Designing a minibinder against the ferric uptake regulation protein

The target is a ferric uptake regulation protein from Actinomycetota, one of a family of metal-sensing transcriptional regulators. Its binding site is mostly helical, with a few loop residues and a strand residue also taking part.

Target sequence: MIVVAKPLRTTKQRTAILGALESAQDFMTAQQLHDLLRADGESVGLATVYRNMQPLVDAGLVDVIITDSGEAIYRQCTTESHHHHLVCRTCGKTIEFLPPELEGWANKVAEENGFTQIEHTLEIFGLCPDCSASSAAK

Starting minibinder, 88 residues: GSYIVEIRARLRDRRDGRIYNRRAIIRIEEEGDDIRIIAREYDEDGEVLFEDEESIEGELDEENVREIVDIYRRRWREKYEVIEEEEQ

Here is the predicted structure of the unmutated complex.
Amino acid sequence: MIVVAKPLRTTKQRTAILGALESAQDFMTAQQLHDLLRADGESVGLATVYRNMQPLVDAGLVDVIITDSGEAIYRQCTTESHHHHLVCRTCGKTIEFLPPELEGWANKVAEENGFTQIEHTLEIFGLCPDCSASSAAK
Amino acid sequence: GSYIVEIRARLRDRRDGRIYNRRAIIRIEEEGDDIRIIAREYDEDGEVLFEDEESIEGELDEENVREIVDIYRRRWREKYEVIEEEEQ
């Protein structure tokens, strides 16, 4: 076994980031994650949060969605199967769903065009009931 | 070595359209084998709105400085529309 010497703070920092994401149920931005970490008493800085996001996504531990505004939002990856997300663009409330009809349609399109080993994503953005009520109440 | 970057921006809050004038000062300096980062954001009255201090691995060069500065710029773009921005 090769012993890799890592800075101890880097390992603790990634553990803190994953712990904060695990406690959250909704997608959040890196800034919201940083705010959460600081509120929990962690000394993780913003640059550390940003630098850890892509490696965690690459490792399959964190999901990322890019919003229409170009904003990245993150969530702990809990999916053992393919899931789609319905996300409130205002508060980040997330509903996971897996409609069989959509999956069948995607597979049919790929098959009809000779594609194999397909991957697809679908994220639906809108306003949750609470945010819709707030917007209507102008 | 060290770098000090000041960014001034006029920002529109995406949720309510309110306009803010903000200033950020990011100091990036060598700290042994690490880079020390000290970042502060101020409102128009000089009140500190955000403060962050940390050390990360890396060499102090223009590429790493640009990466770090861009991280703090993204703070604004995640919540605000940037109307005007000036870096010094």

All structures and outcomes here are computed rather than measured, so real binding may differ. Each trial makes one or more swaps in the binder and is compared with the baseline, the best design up to that point.

1. Problem: What does E54→V/I71→A, in strand 4 and the binder's helix, do to the starting design? Solution: The pair is expected to hurt greatly and is dropped. E54 hydrogen-bonds to the backbone of target L46, A47 and T48 and to the T48 side chain, while I71 rests against target L46, A47 and Y50. The variant cannot be placed reliably, and either swap could be responsible.

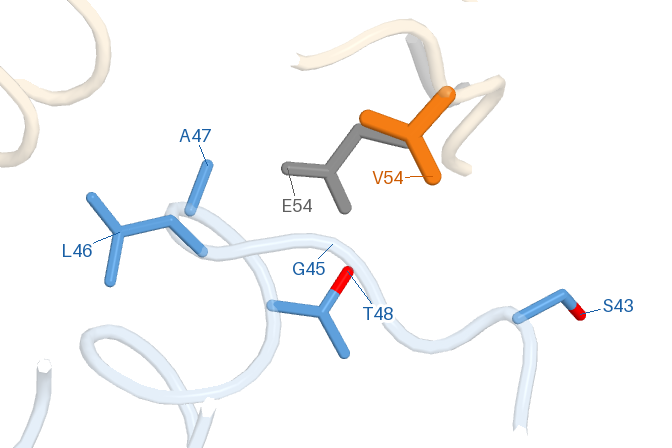
E54→V beside target G45, L46, A47 and T48, with the old side chain gray, the new one orange and target residues blue. Here and below, any dashes link polar atoms that lie close in one sampled model; the text goes by what most predictions agree on, which may be fewer bonds.

2. Problem: How does E57→W/E78→R, also in strand 4 and the helix, fare? Solution: It is computed to be unfavorable, so the baseline stays. E57 meets target P7 and makes a backbone hydrogen bond to target R51, while E78 hydrogen-bonds to target Q31 and Y50. With the variant's position uncertain, the two effects cannot be separated.

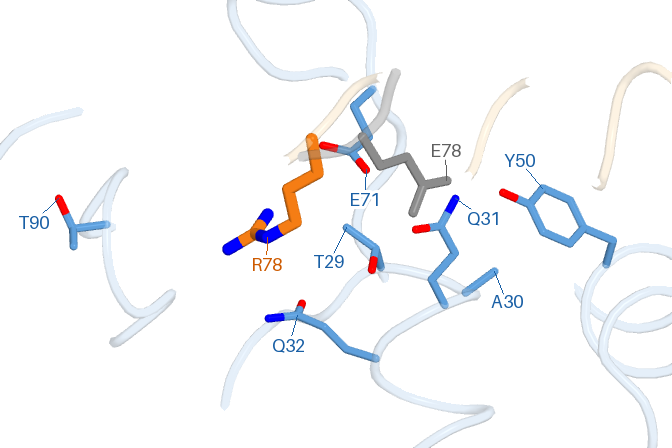
E78→R with target T29, Q31, Y50 and E71.

3. Problem: What follows from R15→N in a binder loop? Solution: Little change is expected, and the swap is not kept. The arginine only grazes target T90 and the asparagine makes no lasting contact, suggesting a peripheral position.

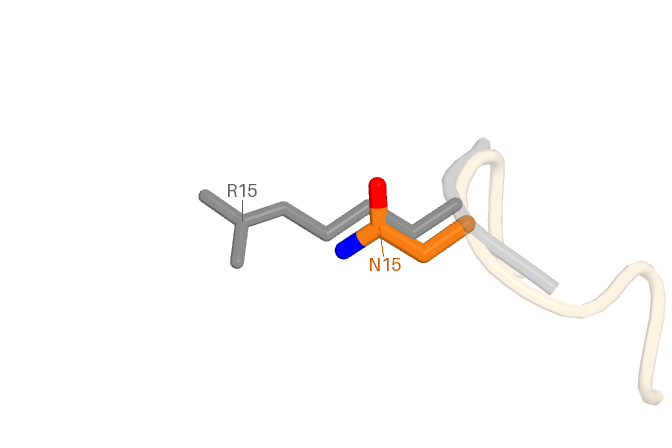
R15→N, with the old binder overlaid on the new pose and no target residue close enough to draw.

4. Problem: E67→F replaces an acid on the helix with an aromatic ring. What is the effect? Solution: It is expected to help and enters the baseline. The glutamate forms a salt bridge with target R51, whereas the phenylalanine lies against both target Y50 and R51. Covering a tyrosine ring and a long arginine side chain is probably worth more here than the charge pair.

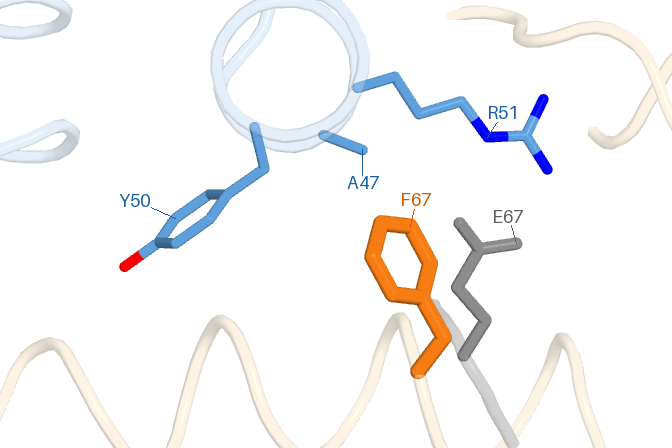
E67→F with target A47, Y50 and R51.

5. Problem: What does the helix swap E78→R do alone? Solution: It is expected to hurt and is set aside. E78 hydrogen-bonds to target T29 and Q31, despite lying near the like charge of target E71. Arginine might seem a better partner for that acid, yet it only skims target T29, Q32 and E71. The lost hydrogen bonds apparently outweigh any relief from repulsion.

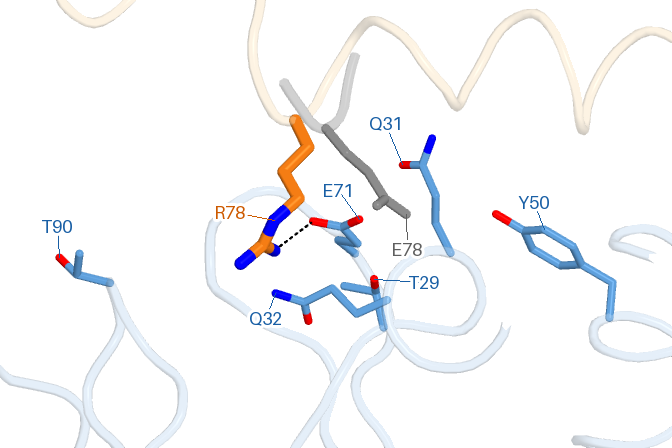
E78→R with target T29, Q31, Q32 and E71.

6. Problem: How does the helix take Y72→I/R75→N? Solution: The pair is computed to be strongly unfavorable, and the baseline holds. Both original residues touch target L46, and R75 also hydrogen-bonds to target Q31. Shorter side chains may fail to reach these partners, but the variant has no dependable placement to confirm this or single out either swap.

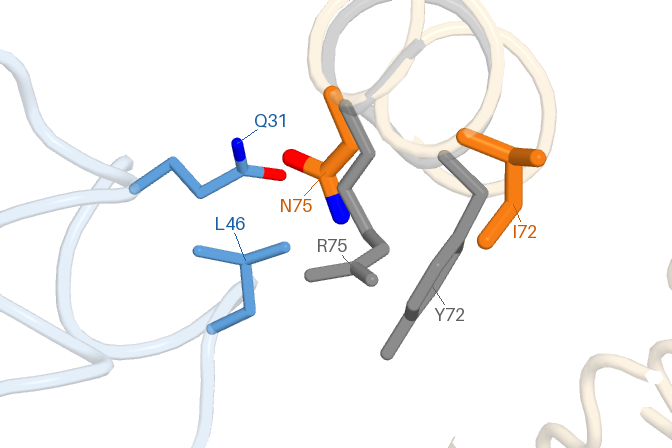
Y72→I/R75→N, overlaid on the earlier pose, with target Q31 and L46.

7. Problem: What comes of reversing a strand 4 charge with E51→R? Solution: The swap is computed to be about neutral and is not adopted. Either residue hydrogen-bonds to target R38 through its own backbone, which may explain the tolerance. Binder E78 loses its packing with target E71 at no evident cost.

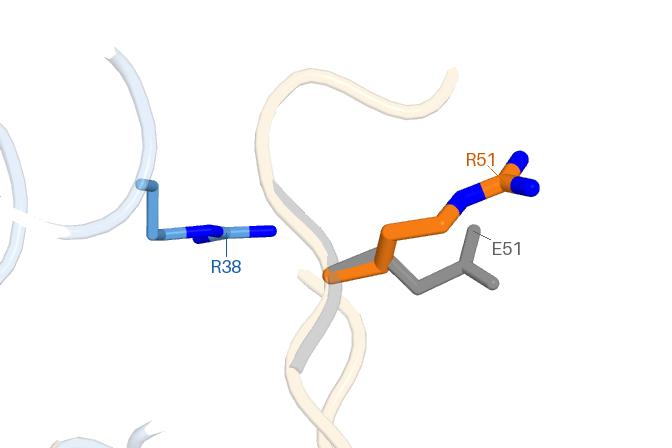
E51→R with target R38.

8. Problem: What about the neighboring strand 4 swaps E51→A/D52→E? Solution: Together they are computed to be favorable, and both carry forward. A51 gives up the backbone bond to target R38. E52 keeps the aspartate's hydrogen bonds to target H34 and the L46 backbone, adding a salt bridge with target R38 and contact with G45. Glutamate's extra reach is a plausible cause, though neither swap is tested alone.

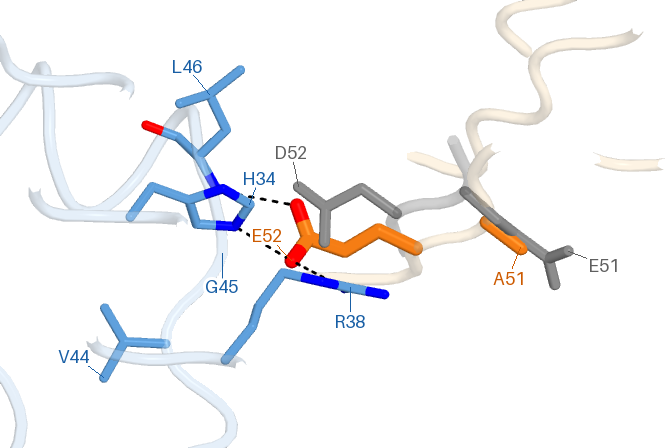
E51→A/D52→E with target H34, R38, G45 and L46.

9. Problem: How does I56→Y in strand 4 compare with the baseline? Solution: It is expected to hurt, so isoleucine stays. I56 fits against target A47 and R51, while tyrosine retains only R51. Binder N64 also loses its hydrogen bond to target R51, and F67 its contact with target Y50, suggesting that the larger ring disturbs its neighbors.

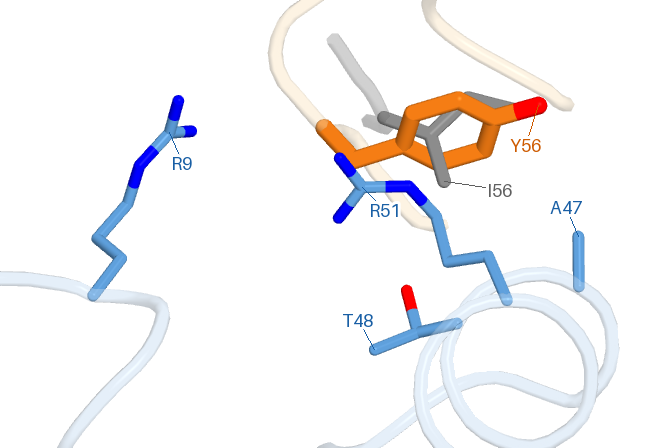
I56→Y with target A47, T48 and R51.

10. Problem: What does E57→W in strand 4 do by itself? Solution: No real difference is expected, and E57 remains. Tryptophan trades the baseline's salt bridge with target R9 for packing against target R51 and N52, keeping the backbone bond to R51. With trial 5, this points to E78→R as the likelier culprit in trial 2, although the baselines differ.

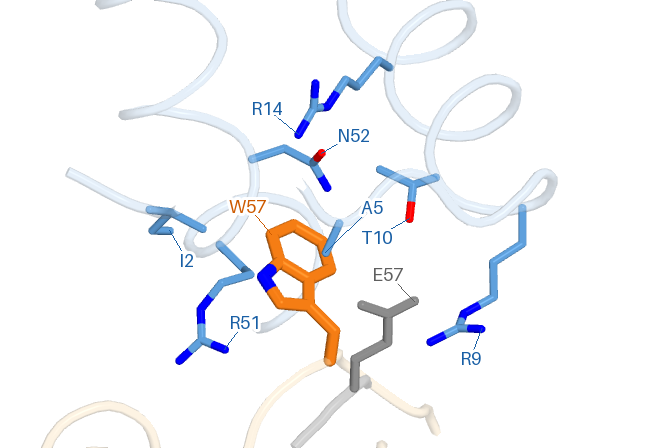
E57→W with target R9, R51 and N52.

11. Problem: I71→V trims one carbon from a helix side chain. What results? Solution: The computed effect is about neutral, leaving the baseline unchanged. Valine reaches the same target L46, A47 and Y50, and binder R74 gains contact with target Y50. This nonpolar patch seems to accept either branched residue.

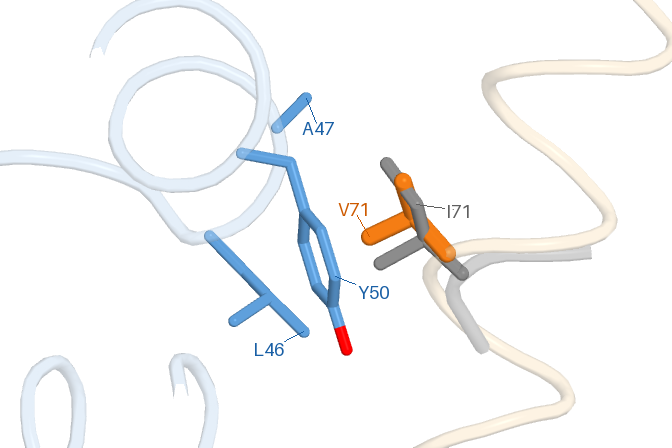
I71→V with target L46, A47 and Y50.

12. Problem: What happens with R74→H, a turn further along the helix? Solution: It is expected neither to help nor to hurt, and is not kept. A backbone hydrogen bond to target Q31 gives way to faint contact with target Q31 and E71, so that bond probably contributes little.

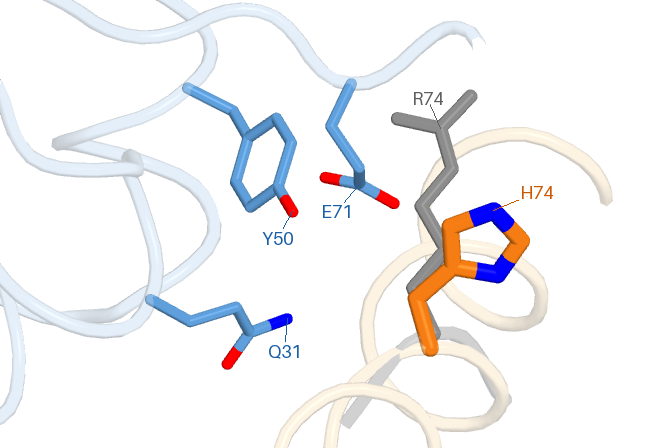
R74→H with target Q31, Y50 and E71.

13. Problem: What is the effect of Y3→R in strand 1? Solution: This swap is computed to be favorable and joins the baseline. Neither residue has a persistent contact with the target, so the contacts do not explain the gain.

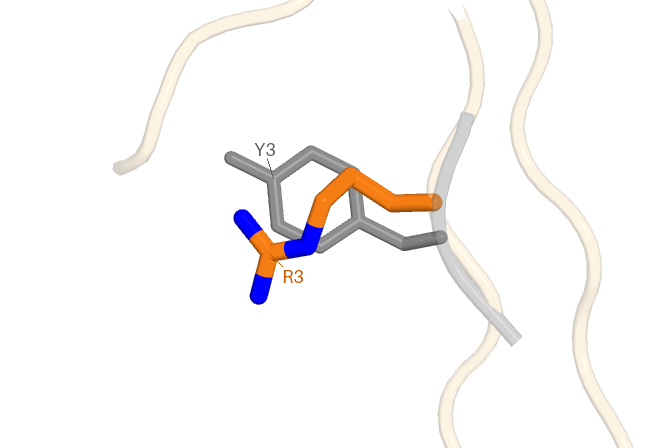
Y3→R, with no target residue close enough to draw.

14. Problem: How does E54→N in strand 4 fare? Solution: It is expected to hurt greatly and is discarded. Asparagine keeps only a contact with target G45, losing every hydrogen bond to target L46, A47 and T48. Backbone NH groups near the start of a helix suit a carboxylate, and the shorter, neutral amide probably lacks the reach and charge to substitute.

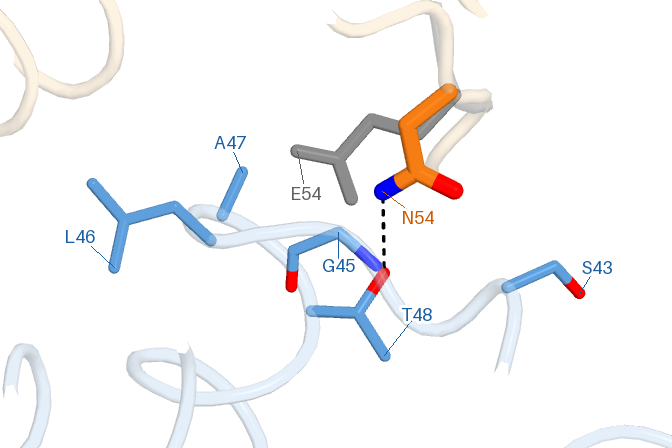
E54→N with target G45, L46, A47 and T48.

15. Problem: What does E52→Y do on the same strand? Solution: The result is computed to be strongly unfavorable, so E52 stays. Tyrosine leans on target L46 but loses the hydrogen bonds and the salt bridge with target R38. Binder F50 also parts from target H34 and R38, and Y72 from target L46. This polar spot appears to prefer an acid to a bulky ring.

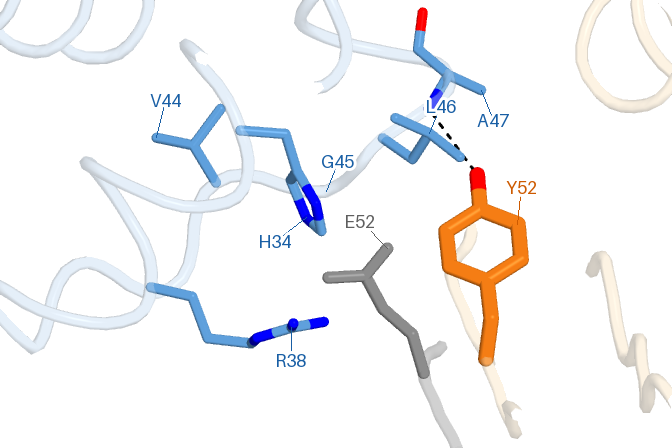
E52→Y with target H34, R38, G45 and L46.

16. Problem: What does the helix swap F67→E do in the present baseline? Solution: The reversal is expected to hurt, and F67 is retained. The salt bridge with target R51 returns, but contact with target Y50 disappears and binder I56 no longer touches R51. This agrees with trial 4.

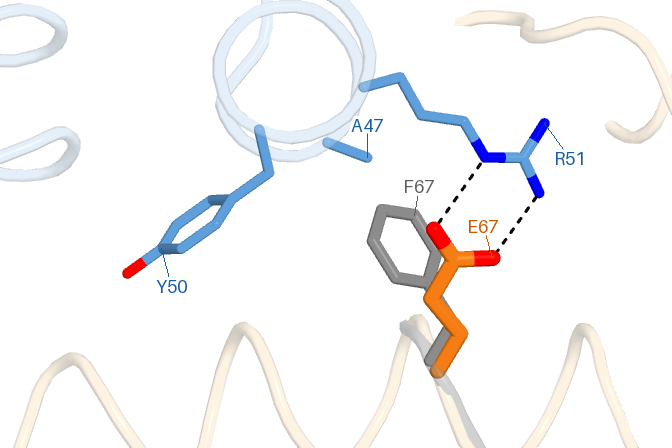
F67→E with target A47, Y50 and R51.

17. Problem: How do the helix swaps F67→A/R74→T turn out? Solution: They are computed to be highly unfavorable and are dropped. Alanine loses the ring's contacts with target Y50 and R51, while threonine only brushes target Q31 and Y50 in place of the backbone bond to Q31. Trials 12 and 16 make the missing ring the likelier cause, but neither swap is isolated.

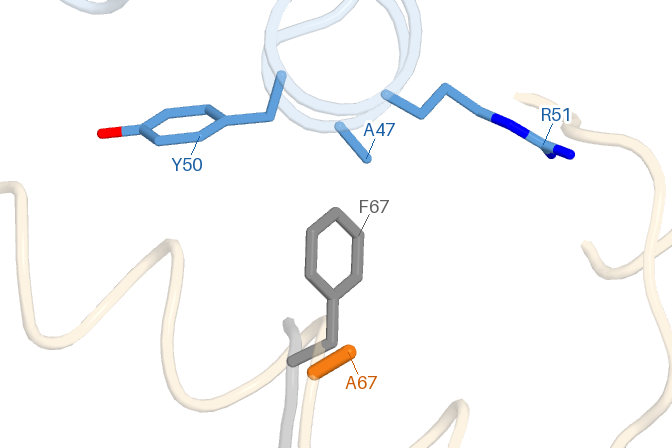
F67→A with target A47, Y50 and R51.

18. Problem: What follows from I37→F/E54→L in strands 3 and 4? Solution: The pair is expected to hurt severely, and the baseline stands. I37 makes only glancing contact with target A47, and leucine cannot supply the side-chain hydrogen bonds of E54. No reliable arrangement emerges for the variant. Losing the acid fits trial 14, though the added bulk at 37 may also matter.

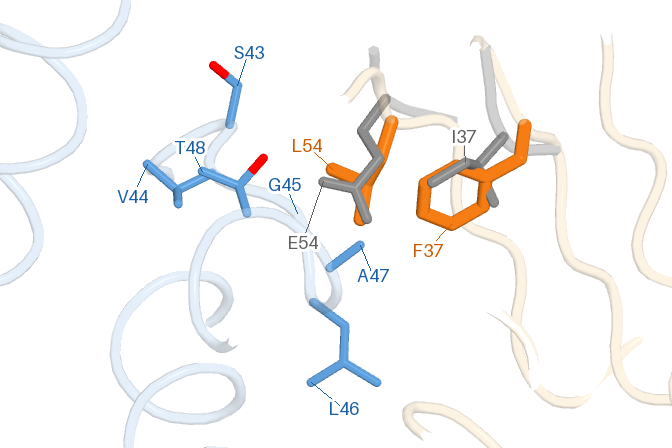
I37→F/E54→L, overlaid on the earlier pose, with target G45, L46, A47 and T48.

The best design overall carries Y3→R/E51→A/D52→E/E67→F. It is computed to be far more favorable than the start, with a confidently predicted interface.

Final sequence: GSRIVEIRARLRDRRDGRIYNRRAIIRIEEEGDDIRIIAREYDEDGEVLFAEEESIEGELDEENVRFIVDIYRRRWREKYEVIEEEEQ

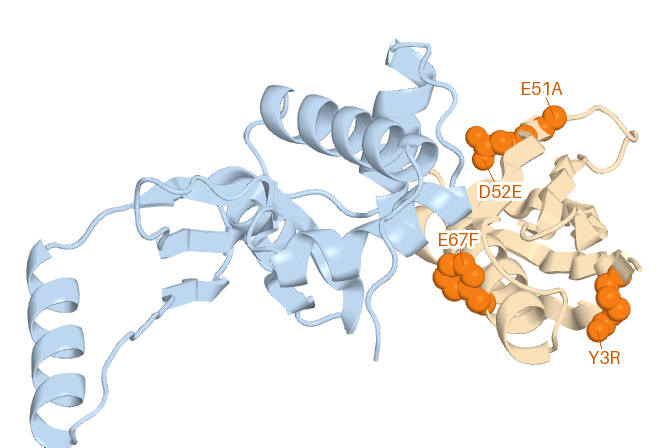
The final complex, with the target pale blue, the binder pale orange and side chains that differ from the start as orange spheres.

The predictions favor a binder that meets this target with acids on strand 4 and nonpolar side chains on the helix. Glutamate is preferred at binder position 54, where it hydrogen-bonds to target L46 through T48, and at 52, where it reaches target H34 and R38. The target surface of L46, A47, Y50 and R51 suits phenylalanine at 67, isoleucine at 56, and isoleucine or valine at 71. Binder E78 is favored beside target T29 and Q31. Y72 and R75 are best retained, though they are tested only together, and R3 is favored for reasons the contacts leave open.

Binder positions 15, 51, 57 and 74 tolerate the single swaps tried. The predictions argue against removing the acid at 54, placing tyrosine at 52 or 56, giving up the ring at 67, or reversing the charge at 78.